# Substitutions in an antibody Fv against an Imm27 family immunity protein

The target is an Imm27 family immunity protein from Sphingobacteriaceae.

Target sequence: MNFSKNEKELIGHWEFRDGKMNDDENAKRVEWLIKNHLKKVGSDESGWDILYIDPEDNRLWELIYFHGEMHGGGPPSLVNISEEEADKKYPNHLPY

Starting Fv, with heavy (H:) and light (L:) chains each numbered sequentially: VH: EVQLVESGGGLVQPGGSLRLSCAASGFTISDYDMHWVRQAPGKGLEWVASIRASDGTTYYADSVKGRFTISADTSKNTAYLQMNSLRAEDTAVYYCARLIDYTGNYDEDAYWGQGTLVTVSS VL: DIQMTQSPSSLSASVGDRVTITCRASQSIFDFLAWYQQKPGKAPKLLIYSASSLKSGVPSRFSGSRSGTDFTLTISSLQPEDFATYYCQQSLSFKYTFGQGTKVEIK

Predicted complex (target, then binder):
Amino acid sequence: MNFSKNEKELIGHWEFRDGKMNDDENAKRVEWLIKNHLKKVGSDESGWDILYIDPEDNRLWELIYFHGEMHGGGPPSLVNISEEEADKKYPNHLPY
Amino acid sequence: EVQLVESGGGLVQPGGSLRLSCAASGFTISDYDMHWVRQAPGKGLEWVASIRASDGTTYYADSVKGRFTISADTSKNTAYLQMNSLRAEDTAVYYCARLIDYTGNYDEDAYWGQGTLVTVSS
Amino acid sequence: DIQMTQSPSSLSASVGDRVTITCRASQSIFDFLAWYQQKPGKAPKLLIYSASSLKSGVPSRFSGSRSGTDFTLTISSLQPEDFATYYCQQSLSFKYTFGQGTKVEIK
């Protein structure tokens, strides 16, 4: 359920089942992590990408919709981001 | 209106056990983390334990790990703190709390019970 | 574990004084810090969440700020009802920790 230290990304997909699109296991895990484990730091200028921190190891993660052109924004993904890159993309949210 | 009511405090000898209860109303505990925080007489606040009632995930302060067990009964909307191998330094008022949470269950409020006194004395 | 070092441990001030209380976190905690007020015999009351966000119903004389890992609670003009003990609390870790507290006494 929580990230292992070697994980760098969790890419969600939709799968077609019962006449409609459903979250795959990864997308469900993304939704669980952002609801129950990751703590929200802030959003980027566009408001689409959201920065989270994992309180267990202080790694930073972005919630990203790689297929945002799809209906409903597509499936969610979490991608690890360095503190340096996060400072550039999410100004005013890092501790300085 | 959110309310938390602690019960089960009292006088107990060193090495003894007590079980505290925290009855919640005005919200469903399975949607939140529940916490116990204690305050020794004349001292500051010390966080003790937490539980995510939805999946049973728990965390403990080092001072109580192995002796205390936090649990929840979602059908009764109640959290518990089982305290074993009690020591004089466990003497405190014990608060049940729902604290500010920055996960998807975000809440801008913190709610505390009235506290229940536990005295560990020979 | 994340340690919160709060200072001063106590202070005395007069009505109308500006009062400043500080907490230092042992590591970055972003803005995951709350300030509480506690009066004798009562449970703590939330004043500020997210380091600087004033809880609804709390007087505007209370404010919070962050500089790096240093957090400040300010009371711009101390009132008689502000006689209390104040605590900071980090909530980045799932093992929450409190500062040691600051007792504010009215001269």

Every structure and binding effect described here is computed, and none is measured.

## L:F32V and L:S91V

Combining L:F32V in CDR-L1 with L:S91V in CDR-L3 is predicted to weaken binding greatly. In the starting design, L:F32 lies against target K39, K40, V41 and I53, while the L:S91 backbone hydrogen-bonds to K39. Valine probably cannot cover the ring's surface, but the mutant has no reliable modelled placement to check this against. The starting Fv remains the working design.

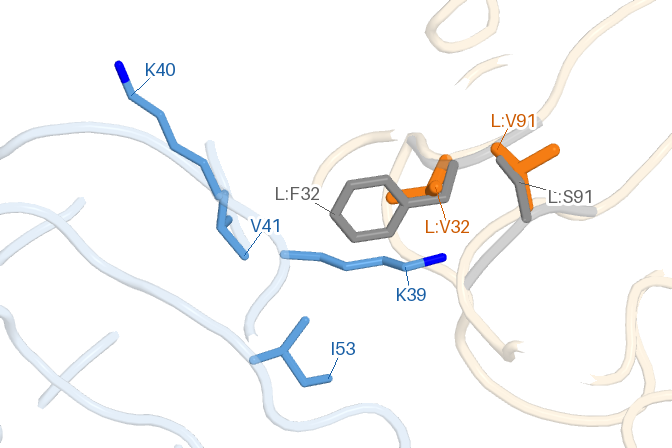
L:F32V and L:S91V are laid onto the earlier pose near target K39, K40, V41 and I53, with old side chains gray, new ones orange and target residues blue. These views use one predicted model apiece and draw its polar contacts as dashes; some don't hold up in repeat predictions, and the text doesn't count them.

## L:F94T

With L:F94T in CDR-L3, the predicted effect is positive. Phenylalanine touches target H37, K39 and P55, whereas the smaller, polar threonine meets P55 and E56. The L:L92 backbone loses its hydrogen bond to K39, but H:R52 gains contacts with target N2 and W32, and H:Y59 settles against E56. The benefit may therefore come from a wider adjustment of the interface. This mutant becomes the working design.

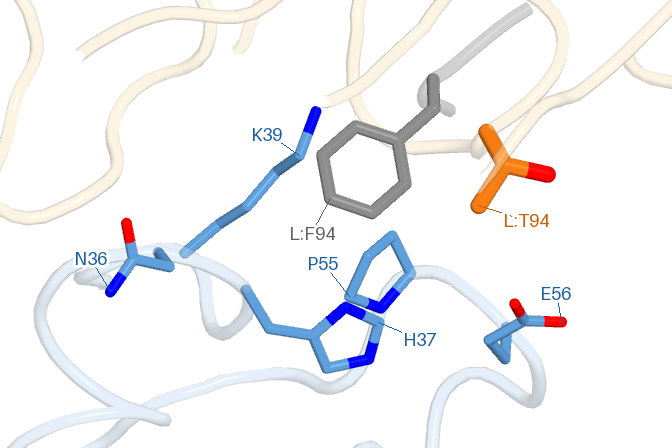
L:F94T is shown with target H37, K39, P55 and E56.

## H:R52N, H:T103Q, L:T94R and L:Y96L

Together, H:R52N, H:T103Q, L:T94R and L:Y96L make a far poorer predicted binder. In the working design, H:R52 hydrogen-bonds to target N2 and the N36 backbone, H:T103 to the K35 backbone, and L:T94 rests on P55 and E56. L:Y96 only grazes K39. No dependable complex emerges, so the damage cannot be traced to one substitution, and all are dropped.

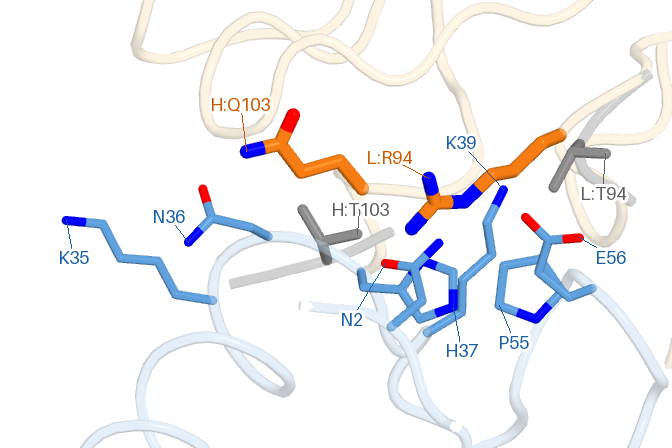
H:T103Q and L:T94R are laid onto the earlier pose near target K35, N36, P55 and E56.

## H:D33N, H:D101E, L:S28A and L:T94Y

The mutant carrying H:D33N, H:D101E, L:S28A and L:T94Y is predicted to bind better. In CDR-H3, H:E101 keeps the backbone hydrogen bond to target K39 and adds a salt bridge, plausibly because glutamate reaches farther than aspartate. L:Y94 lies against K39 and P55 and hydrogen-bonds to the H37 backbone, which threonine does not. L:A28 sits more closely on P95, while heavy position 33 has no lasting contact in either form. H:R52 loses its bond to the N36 backbone. All four substitutions are kept, with their individual shares unknown.

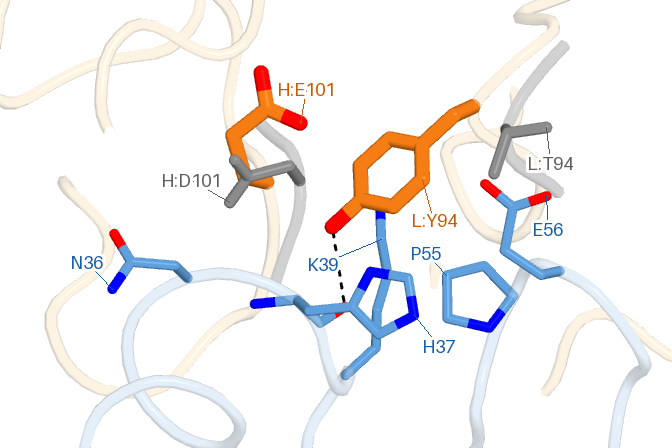
L:T94Y and H:D101E are shown with target H37, K39, P55 and E56.

## H:S54M and H:T103Y

Introducing H:S54M and H:T103Y is predicted to weaken binding. Methionine in CDR-H2 touches target N36 but cannot make serine's hydrogen bond to it. H:Y103 spreads over K35, N36, H37 and K39, bonding to the backbone of N36 instead of K35. H:R52 also loses its bond to N2, and H:D55 its contact with W32. Broader packing apparently fails to repay these losses, and the pair is set aside.

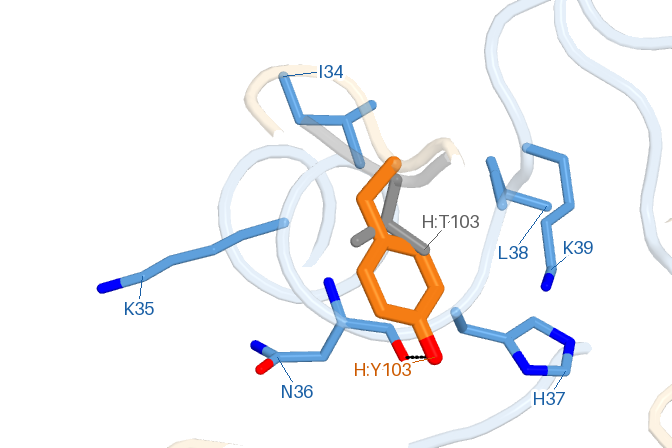
H:T103Y is shown with target K35, N36, H37 and K39.

## H:G104Y and L:S50F

The H:G104Y and L:S50F mutant is superior by the score. Glycine at heavy position 104 offers only a backbone hydrogen bond to target I34. Tyrosine preserves it and adds side-chain packing against I34 and K35 in the target helix. L:F50 in CDR-L2 just brushes K40 and V41, where serine has no lasting contact. Extra buried surface is a likely explanation, even though H:Y59 loses its bond to E56. Both substitutions enter the working design.

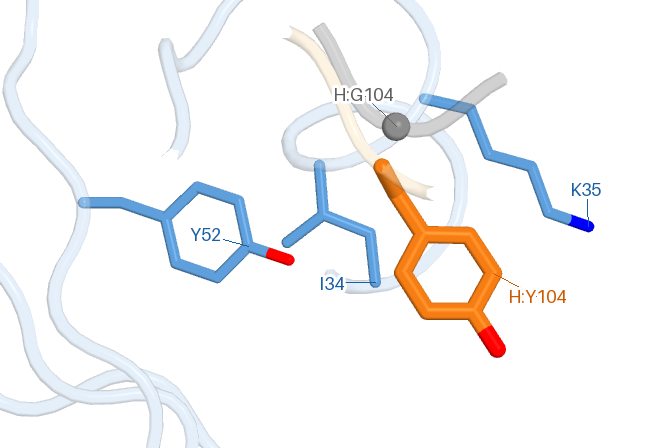
H:G104Y is shown with target I34, K35 and Y52.

## L:L92I and L:Y94V

L:L92I with L:Y94V leaves predicted binding about the same. Isoleucine meets target I53 as leucine does. Valine gives up tyrosine's contact with H37 but touches E56 and forms a backbone hydrogen bond with P55, while H:Y59 gains bonds to N2 and E56. These exchanges seem to balance, and the working design stands.

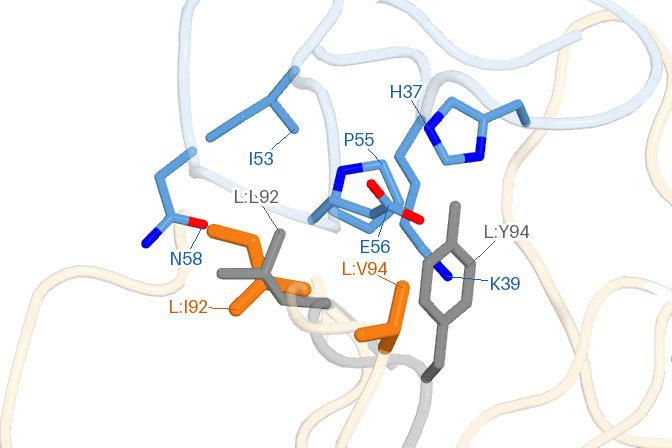
L:Y94V and L:L92I are shown with target H37, I53, P55 and E56.

## H:Y104W

H:Y104W has an essentially neutral predicted effect. Tryptophan retains tyrosine's contacts with target I34 and K35 and extends to I50 and L63. The contacts do not explain why this added hydrophobic surface brings no gain. Tyrosine stays.

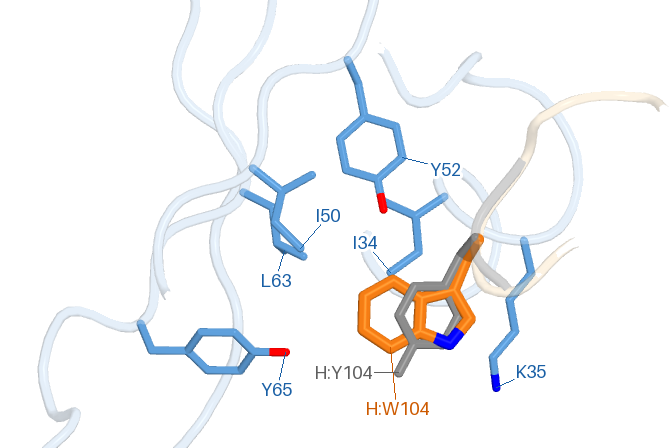
H:Y104W is shown with target I34, K35, I50 and L63.

## H:R52Q, L:F30L, L:L92A and L:Y94F

For H:R52Q, L:F30L, L:L92A and L:Y94F together, the predicted effect is negative. H:R52 lies on target W32 and hydrogen-bonds to H37, whereas glutamine merely skims N36. L:F30 in CDR-L1 covers a hydrophobic patch of target V41, I53, L60, L94 and P95, and leucine misses L60. L:A92 no longer rests on I53, while L:F94 keeps tyrosine's packing on H37 and P55. Shortening several interface side chains probably costs too much contact, and nothing is carried forward.

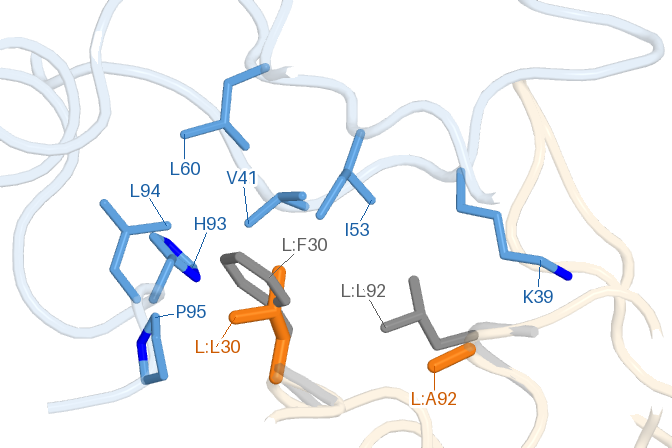
L:F30L and L:L92A are shown with target V41, I53, L60, L94 and P95.

## H:D55T, H:Y104G, L:F30Y and L:L92A

Combining H:D55T, H:Y104G, L:F30Y and L:L92A gives a much poorer predicted binder. H:T55 loosens the contact with target W32. H:G104 bonds to the backbone of I34 and K35 but has no side chain to lay against them, and L:A92 only grazes I53. L:Y30 covers the same residues as phenylalanine, which makes the other three substitutions likelier causes. The mutant is discarded.

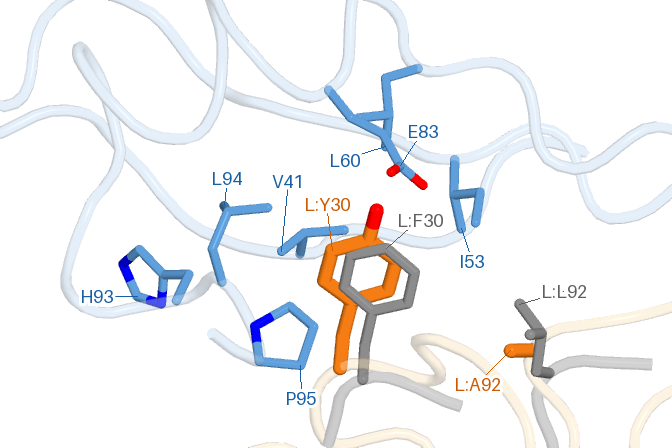
L:F30Y and L:L92A are shown with target V41, I53, L60, L94 and P95.

## H:E101D, L:F30I, L:L92A and L:Y94F

The mutant with H:E101D, L:F30I, L:L92A and L:Y94F is inferior by the score. H:D101 makes a backbone hydrogen bond to target K39 but lacks glutamate's salt bridge. L:I30 loses target L60 and L94, and L:A92 again leaves I53, while L:F94 packs much as tyrosine does. The lost charge pair and thinner hydrophobic cover could both contribute. The working design is unchanged.

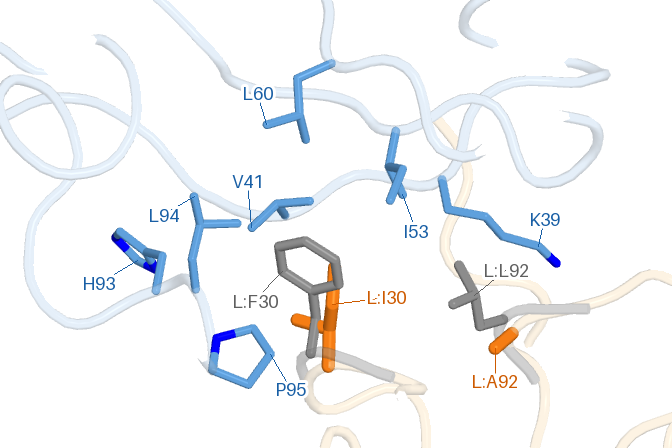
L:F30I and L:L92A are shown with target K39, I53, L60 and L94.

## H:S54D and L:A28I

With H:S54D and L:A28I, the Fv is predicted to bind worse. Aspartate touches target W32 and N36 but lacks serine's hydrogen bond to N36. Isoleucine meets P95, as alanine already does. Both replacements of H:S54 have now lost that bond in poorer mutants, suggesting it is useful, though neither is tested alone. This pair is not kept.

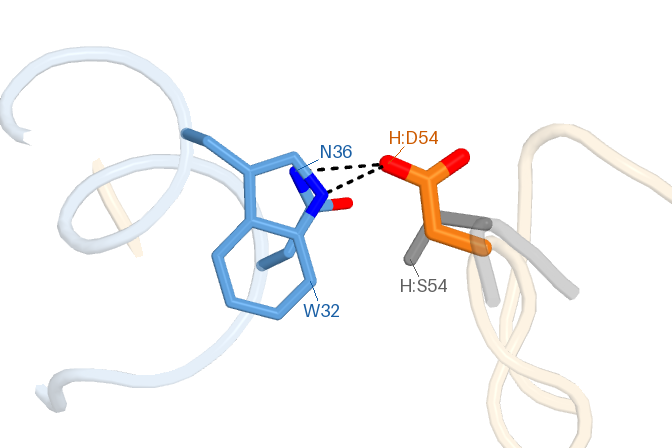
H:S54D is shown with target W32 and N36.

## H:N105G

H:N105G makes little difference to predicted binding. Neither residue at this CDR-H3 position holds a lasting contact with the target, so removing the side chain probably costs the interface little. Asparagine is retained.

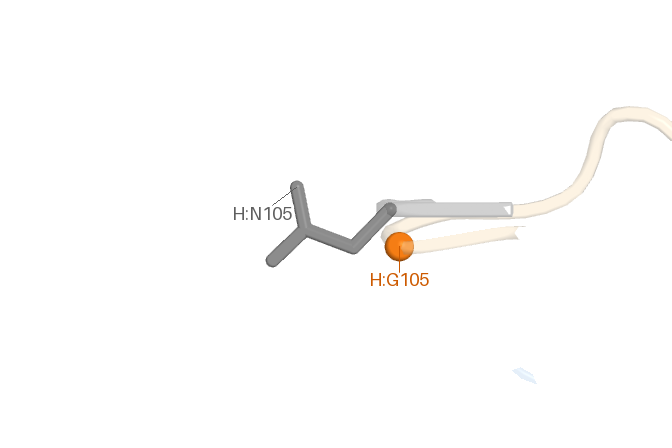
H:N105G is shown, with no target residue near enough to draw.

## L:F30V and L:F32Q

Pairing L:F30V with L:F32Q is predicted to weaken binding. Of the patch that L:F30 covers, valine reaches only target V41. L:Q32 hydrogen-bonds to the K40 backbone but gives up the ring's packing against K39, K40, V41 and I53. A new polar bond seems a poor exchange for so much nonpolar contact, and the working design keeps both rings.

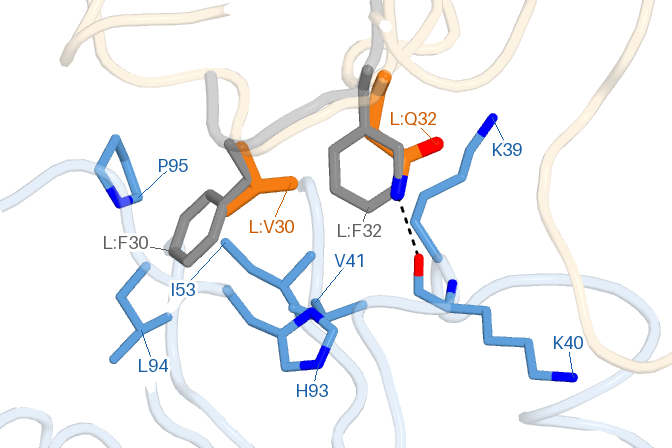
L:F30V and L:F32Q are shown with target K39, K40, V41, I53 and P95.

## H:Y104K and L:F30Y

H:Y104K together with L:F30Y is predicted to strengthen binding. Lysine loses the packing on target K35, but keeps both the packing and the backbone bond at I34 and adds a salt bridge to E31. Its hydrocarbon stem can cover nonpolar surface while its charged tip reaches the acid. L:Y30 still spans the hydrophobic patch, trading L60 for H93. Nearby, the L:A28 backbone gains a hydrogen bond to target Y96, and across the interface H:Y59 regains its bond to E56. Either substitution may contribute, and both join the working design.

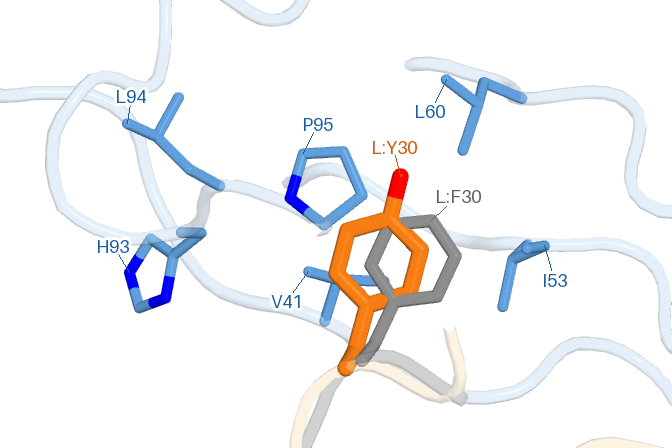
L:F30Y is shown with target V41, I53, H93, L94 and P95.

## H:D55Y and L:F32Y

For H:D55Y with L:F32Y, the predicted effect is strongly negative. H:D55 only brushes target W32, while L:F32 sits against K39, K40, V41 and I53. An added hydroxyl might crowd that site, or the bulky H:Y55 might disturb CDR-H2. The mutant cannot be placed on the target with confidence, so neither idea can be checked, and it is dropped.

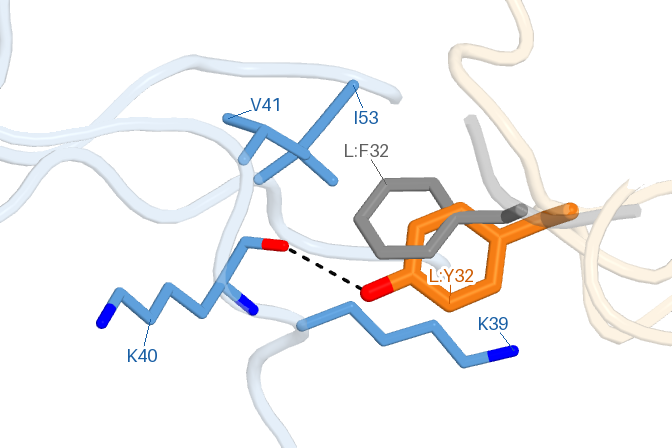
L:F32Y is shown with target K39, K40, V41 and I53.

## The resulting design

The best design overall is the H:Y104K and L:F30Y mutant, which is predicted to bind far better than the start and has a confidently modelled interface. Relative to the start, it carries H:D33N, H:D101E, H:G104K, L:S28A, L:F30Y, L:S50F and L:F94Y.

Final sequence: VH: EVQLVESGGGLVQPGGSLRLSCAASGFTISDYNMHWVRQAPGKGLEWVASIRASDGTTYYADSVKGRFTISADTSKNTAYLQMNSLRAEDTAVYYCARLIEYTKNYDEDAYWGQGTLVTVSS VL: DIQMTQSPSSLSASVGDRVTITCRASQAIYDFLAWYQQKPGKAPKLLIYFASSLKSGVPSRFSGSRSGTDFTLTISSLQPEDFATYYCQQSLSYKYTFGQGTKVEIK

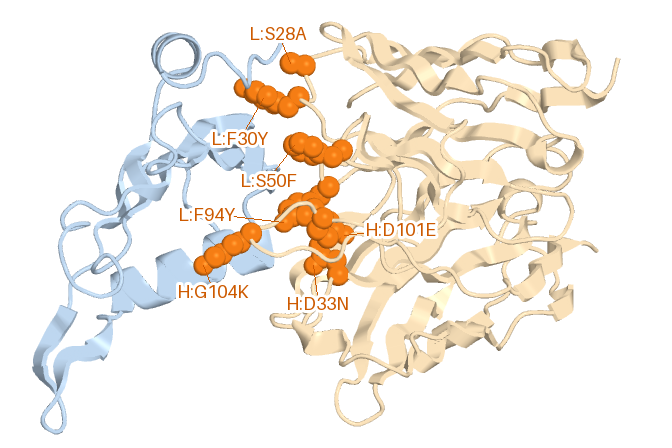
The final complex shows the target in pale blue and the binder in pale orange, with side chains that differ from the start as orange spheres.

## What this target wants from a binder

The predictions favor aromatic cover over the target surface around V41 and I53: phenylalanine at L:32, phenylalanine or tyrosine at L:30, and a substantial aliphatic residue, leucine or isoleucine, at L:92. Light position 94 is more tolerant, accepting threonine, valine or tyrosine beside target P55.

CDR-H3 supplies backbone hydrogen bonds to target I34 and K40, with H:T103 bonding to the K35 backbone. The favored designs add complementary charges, H:E101 for target K39 and H:K104 for E31. An aromatic residue also serves at H:104, apparently because it too covers I34. In CDR-H2, the predictions favor keeping H:R52 against W32, H:S54 beside N36 and H:Y59 at E56.

They disfavor replacing L:F32, putting aliphatic residues at L:30, trimming L:92 to alanine and enlarging H:54 or H:103. These warnings come from combined substitutions, so they are less certain for any one position.